# Point mutations in a nanobody against a cupin domain protein

A glutamate stands out among the leucine, valine and phenylalanine side chains on the strands of this binding site, which is bordered by loops. The target is an (S)-ureidoglycine aminohydrolase cupin domain-containing protein from Pseudomonadota, and the sequence may cover just one domain of it.

Target sequence: MTRETILKFGTVEHADAGDLAGWIVVEGRPTMQTAVQHTTADGKVLSGTWRATPGTYHATYTDYEFVHMIAGRIIITPDGGTPVEVGPGDAFVVEADFKGTWKIIEPVTKHFVVRVG

Starting nanobody (VHH) sequence: DVQLVESGGGLVQPGGSLRLSCAASGFTFDDYSMGWFRQAPGKEREFIGAIFLDSGRAYYAVSEKGRFTISRDNSKNTLYLQMNSLRPEDTAVYYCAAANKGSFISDTPSYYDYWGQGTLVTVSS

The predicted pose of the binder on its target:
């Protein structure tokens, strides 16, 4: 057998240390890192780990995202909407048309799943 | 029509350097993340690295850090791979690839929508 069907995410050894497209700093000096640890055979679903430091981004989404929070604290506020606070152990979805702020209060680590395309 | 055309391959001695180019047409180059892969005979395509659409920052496979540099010139719709300290095991067909999926990068070939024909690099004395 040359292909595993169960893949455990291990330690992230290398990650992209730039801001994702559609994310603009609006307060402070936050940074982020993104590691894509799995891509499905059709290239349409990505899974991995995201980390960020305190500050505020305005984010414009084009893709559906599932998130499981490992560490940190974020207040996520849709434009014109009600703030939602998330912390360790929380799971949530960001819809593909989301626009709003991510205020990172404590350093974040999250696992994510994104459907692209 | 979308086209990616690699060039710059050839025969090079061990320890030498080579710069590959990938000329792109038929799409808005600035909107695409670009990657380099290679395939040695009898092996699967291997991810070398990729460069993001917005900043020109590059992400490299762990095995290739330090010897290879990826850059892009958006004014010329061209992606580059600078290879230094070449070894016989670098002998492969080198491919460029493009994906229009935001700022994400994947080391998996299926992520990329468009591919070039490849350019052969042979490292031999």
């Amino acid at each position: 057998m040359t292909r595993e069907t169960i893949l455990k995410f291990g330690t992230v050894e290398h990650a992209d240390a730039g801001d994702l497209a559609g994310w603009i700093v609006v307060e402070g000096r936050p940074t982020m890192q993104t590691a894509v640890q799995h891509t499905t055979a059709d290239g349409k679903v990505l899974s991995g780990t995201w980390r960020a430091t305190p500050g505020t981004y305005h984010a414009t989404y084009t893709d559906y995202e599932f998130v499981h929070m490992i560490a940190g604290r974020i207040i996520i506020t849709p434009d014109g909407g009600t703030p939602v606070e998330v912390g360790p152990g929380d799971a949530f979805v960001v819809e593909a048309d989301f626009k709003g702020t991510w205020k990172i209060i404590e350093p974040v680590t999250k696992h994510f799943v994104v459907r692209v395309g | 029509d979308v086209q990616l055309v690699e060039s710059g391959g050839g025969l090079v001695q061990p320890g030498g350097s080579l710069r590959l180019s990938c000329a792109a047409s038929g799409f808005t180059f600035d909107d695409y993340s670009m990657g380099w892969f290679r395939q040695a005979p009898g092996k699967e395509r291997e991810f070398i690295g990729a460069i993001f659409l917005d900043s020109g920052r590059a992400y490299y496979a762990v095995s290739e850090k330090g010897r290879f540099t990826i850059s892009r010139d958006n004014s010329k719709n061209t992606l580059y791979l600078q290879m230094n300290s070449l070894r016989p095991e670098d002998t492969a067909v080198y491919y460029c690839a493009a994906a229009n999926k935001g700022s994400f990068i994947s080391d998996t070939p299926s992520y990329y929508d468009y591919w070039g024909q490849g350019t052969l690099v042979t490292v031999s004395s």

All structures and effects on binding are computed estimates, presumably reasonable but not measured. Residues are numbered sequentially along each chain, not by an antibody convention. Each candidate carries one mutation in the nanobody and is compared with the parent, the best design up to that point.

(1) F104Y in CDR3 is predicted to boost binding. The phenylalanine rests against target L46, F112 and V114. Tyrosine keeps these contacts, adds target L20 and T34, and forms a hydrogen bond to target E65. It probably suits this patch because its ring covers the hydrophobic side chains while its hydroxyl gives the nearby carboxylate a partner. This candidate becomes the parent.

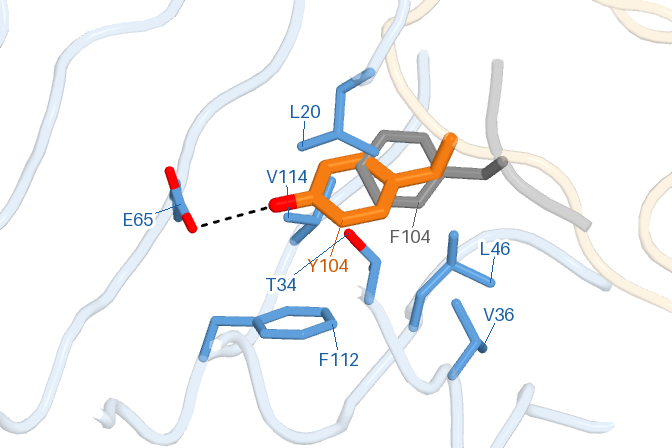
F104Y, with the old side chain in gray, the new one in orange, and target L20, T34, V36, L46, E65, F112 and V114 in blue. Throughout, dashed lines are the polar contacts of just the one model drawn; some don't hold up in repeat predictions, and the text doesn't count them.

(2) With D54Y in CDR2, predicted affinity is much lower. The aspartate lies against target A21 and hydrogen bonds to the backbone of G22, whereas the tyrosine candidate cannot be placed reliably on the target. A short carboxylate can accept a bond from a backbone amide at close range, and a bulky ring probably cannot take its place.

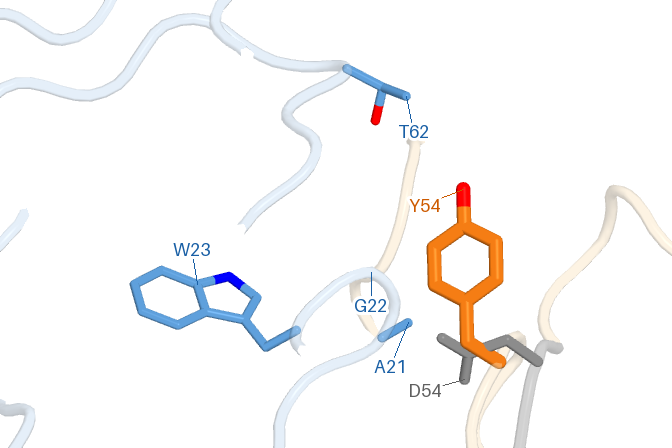
D54Y, laid onto the parent's pose, beside target A21, G22, W23 and T62.

(3) The modelled interface deteriorates sharply with S106N in CDR3. The serine hydrogen bonds to target T39, and with asparagine no dependable binding mode emerges. Asparagine can also form hydrogen bonds, so its greater size or different geometry is the likely problem.

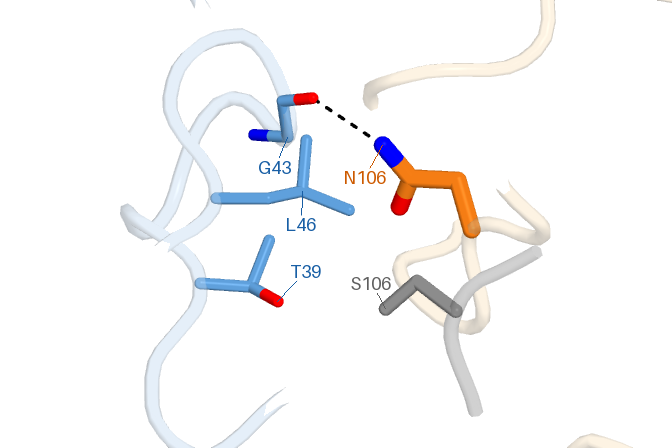
S106N near target T39, G43 and L46.

(4) Y104T is predicted to diminish binding greatly. The parent's tyrosine spans the hydrophobic patch and reaches target E65, but threonine leaves the arrangement of the complex uncertain. Its hydroxyl sits close to the backbone, presumably too far from the glutamate, and there is no ring to cover the patch.

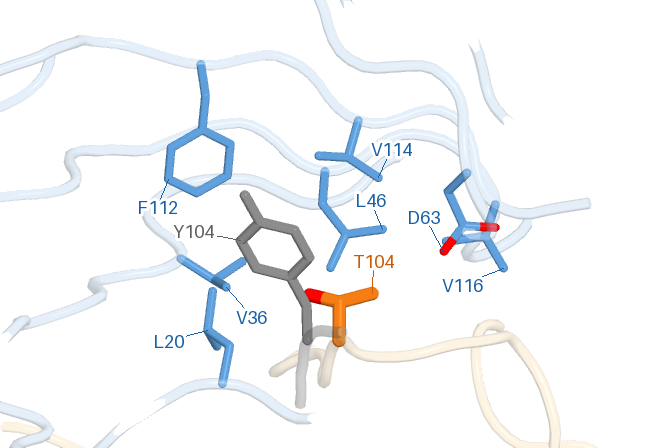
Y104T among target L20, V36, L46, D63, F112, V114 and V116.

(5) R57K in CDR2 gives a far lower predicted affinity. The arginine forms a salt bridge with target D16, lies against G18 and hydrogen bonds to the backbone of D19. Lysine keeps the charge, yet the candidate has no well-defined position on the target, which suggests that a positive charge alone does not satisfy this loop.

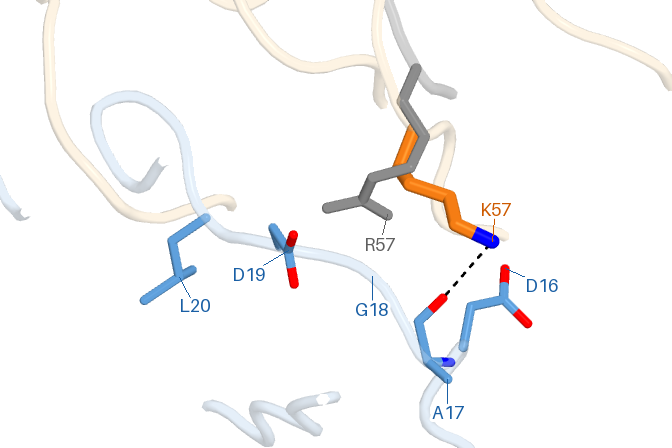
R57K beside the target loop from D16 to L20.

(6) L53D in CDR2 leaves predicted affinity about the same. The leucine has no consistent contact with the target in this parent, and the aspartate only grazes target A21, so there appears to be little to gain or lose. The parent keeps L53.

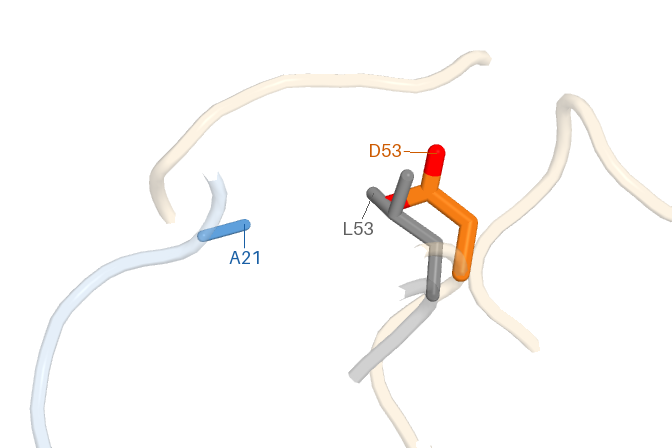
L53D next to target A21.

(7) Predicted binding falls steeply with S110D in CDR3. The serine hydrogen bonds to the backbone of target T40 and touches A41, while the aspartate candidate yields no trustworthy complex. A hydroxyl can donate a hydrogen bond to a backbone carbonyl and a carboxylate cannot, which may explain the loss. Repulsion from target D42 could add to it.

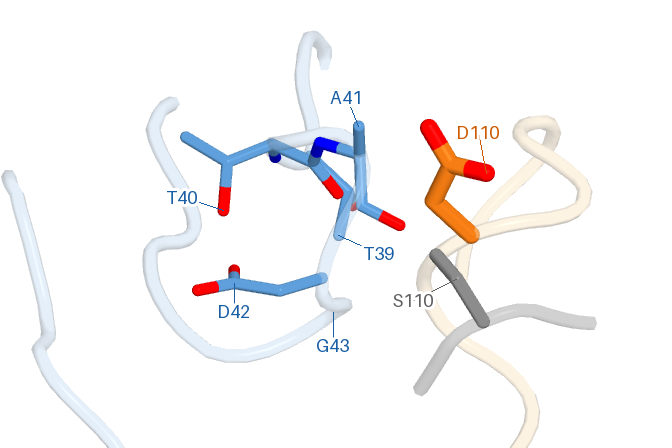
S110D alongside target T39, T40, A41, D42 and G43.

(8) R57Y makes the modelled interface much worse. The arginine's contacts with target D16, G18 and D19 give way to an unresolved binding mode. Tyrosine's large, rigid side chain may be unable to bring its hydroxyl to D16 while fitting against the loop.

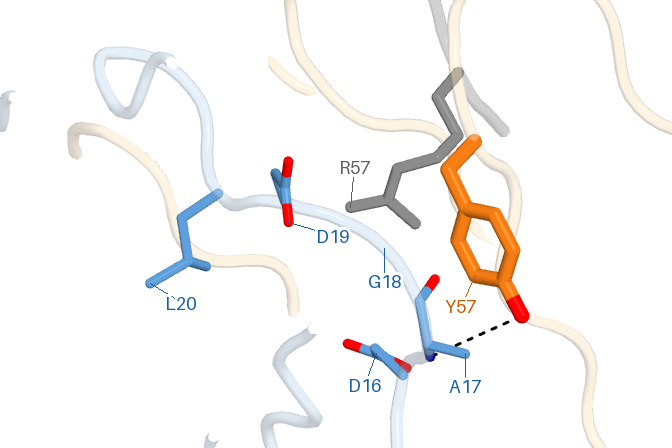
R57Y with target D16, A17, G18, D19 and L20.

(9) S110H is expected to diminish binding substantially. The histidine lies against target A41 and D42, but the serine's hydrogen bond to the T40 backbone is gone. Together with S110D, this suggests that the loop prefers a small hydroxyl that can approach its backbone closely.

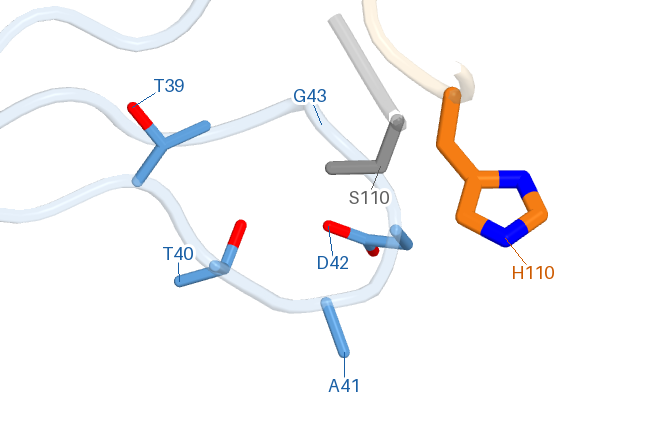
S110H at the target segment from T39 to G43.

(10) For Y111L in CDR3, predicted affinity is far lower. The tyrosine leans on target L46, which the binder's Y104 also contacts, and with leucine the nanobody's placement becomes unreliable. Hydrophobic character alone seems insufficient, and the ring's reach or its support of the CDR3 conformation may matter.

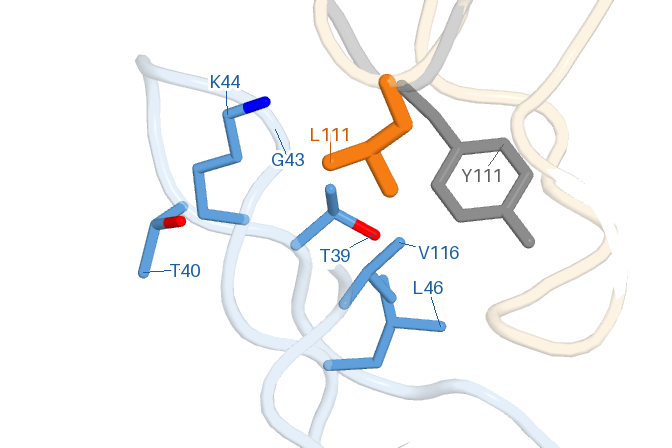
Y111L, superimposed on the parent's pose, near target T39, T40, G43, K44, L46 and V116.

(11) Y104I causes a large deterioration of the modelled interface. No convincing complex forms to replace the tyrosine's packing and its bond to target E65. Isoleucine is hydrophobic but, like threonine, is short and branched near the backbone, so it probably fills the patch poorly. It also offers the glutamate no partner.

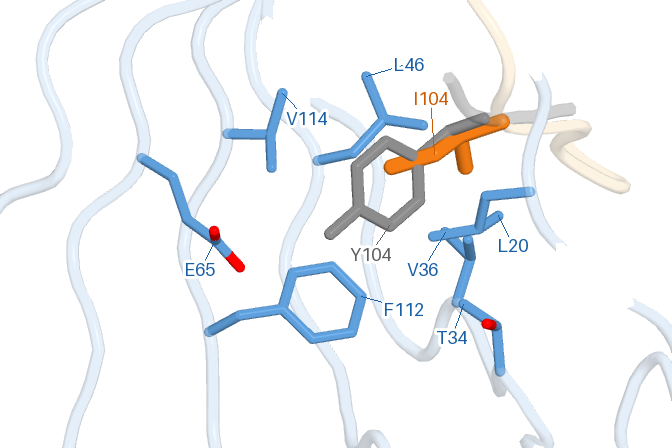
Y104I among target L20, T34, V36, L46, E65, F112 and V114.

(12) Predicted affinity is higher with R57H. Histidine keeps the contact with target G18 and makes a hydrogen bond to D16 in place of the salt bridge, while the bond to the D19 backbone is lost. These contacts alone do not explain the gain. Given the lysine and tyrosine results, the shape of the side chain and the placement of its hydrogen bond donor may matter more than charge. H57 joins Y104 in the new parent.

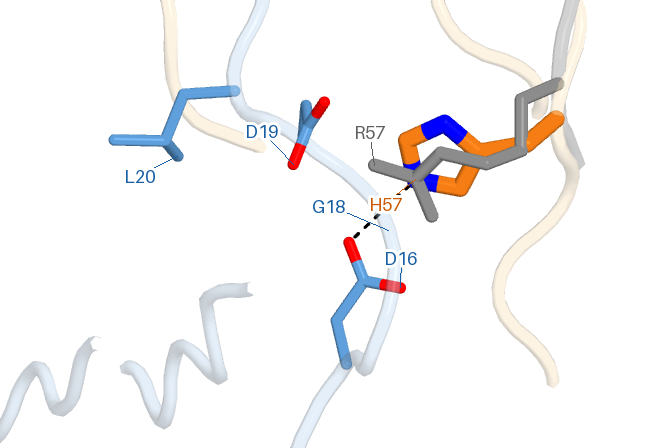
R57H beside target D16, G18, D19 and L20.

(13) The modelled interface improves with L53R. In the current parent the leucine rests on target A21, and arginine does the same, so the contacts leave the improvement unexplained. Longer-range attraction to this acidic site is possible, although aspartate here carries no clear penalty in the earlier parent. R53 is carried forward.

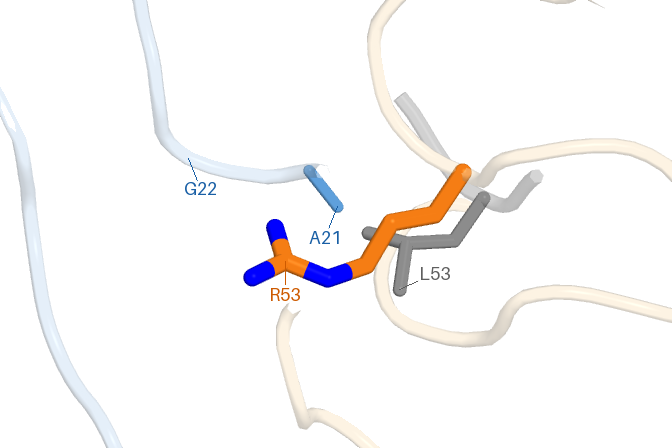
L53R near target A21 and G22.

(14) T108H in CDR3 makes no appreciable difference to predicted binding. Threonine and histidine both sit against target T39, suggesting that this contact tolerates a change of size and shape. The parent retains T108.

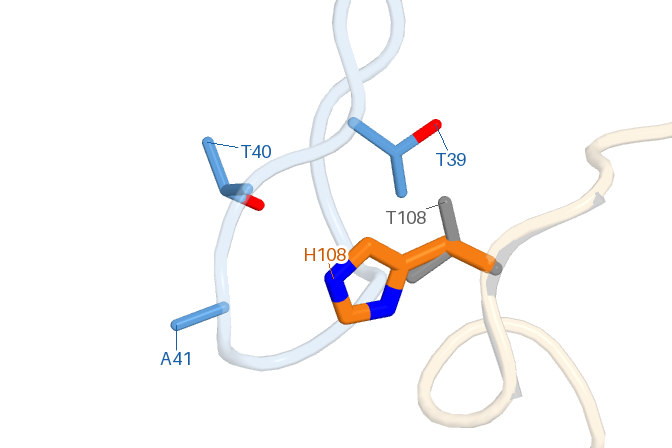
T108H with target T39, T40 and A41.

(15) With Y59H in CDR2, predicted affinity is essentially unchanged. The tyrosine contacts target H14 and D16, whereas histidine loses H14, stays against D16 and adds a hydrogen bond to it. The gain and loss may offset each other, and Y59 stays.

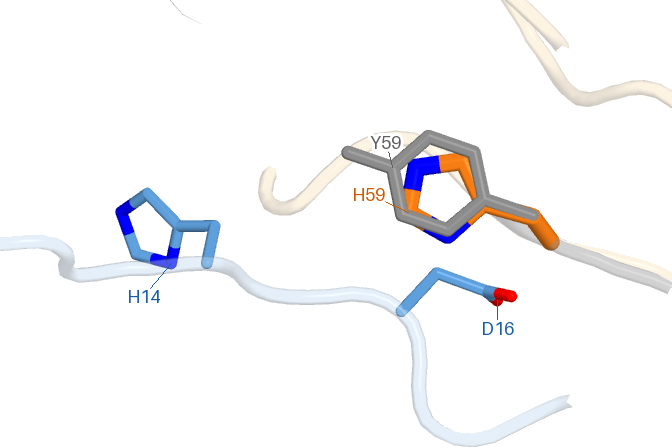
Y59H beside target H14 and D16.

(16) Y104F, which restores the starting residue, is predicted to diminish binding severely. Removing the hydroxyl eliminates the group that bonds to target E65, and the candidate has no reliable placement despite keeping the ring. This agrees with candidate 1 on the value of the hydroxyl. The contacts do not show why phenylalanine settles on the patch in the starting design but not alongside R53 and H57. The parent keeps Y104.

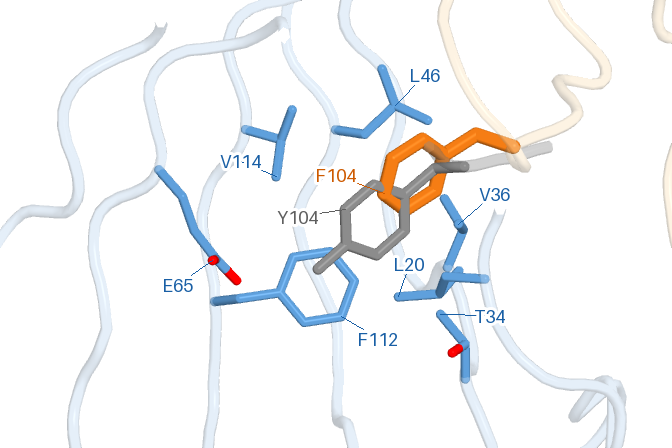
Y104F among target L20, T34, V36, L46, E65, F112 and V114.

The best design overall is candidate 13, which combines L53R, R57H and F104Y. Its predicted affinity is far higher than that of the starting nanobody, and its interface is modelled with confidence.

Final sequence: DVQLVESGGGLVQPGGSLRLSCAASGFTFDDYSMGWFRQAPGKEREFIGAIFRDSGHAYYAVSEKGRFTISRDNSKNTLYLQMNSLRPEDTAVYYCAAANKGSYISDTPSYYDYWGQGTLVTVSS

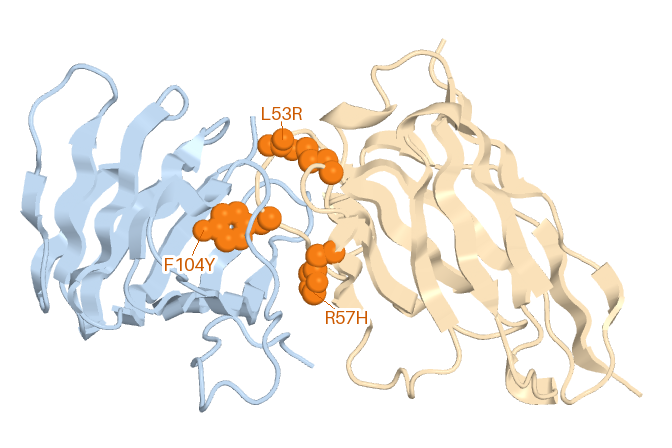
The whole final complex, with the target in pale blue, the nanobody in pale orange, and the side chains from L53R, R57H and F104Y as orange spheres.

The predictions favor a binder that places a tyrosine at position 104, with its ring against target L20, L46, F112 and V114 and its hydroxyl bonded to E65. Elsewhere in CDR3, they favor the aromatic Y111 on target L46 and V116, and small hydroxyl side chains at 106 and 110. In the final model, binder S106 bonds to target T39 and binder S110 to the backbone of target A41 and G43. In CDR2, the preferred residues are a short aspartate at 54 for the backbone of target G22, a histidine at 57 for target D16 and, for less clear reasons, an arginine at 53. Positions 59 and 108 accept histidine with little predicted effect.

The changes to avoid, according to the same predictions, are removing the hydroxyl or ring at 104, replacing the ring at 111 with leucine, putting lysine or tyrosine at 57, and enlarging the short hydrogen bonding side chains at 54, 106 and 110.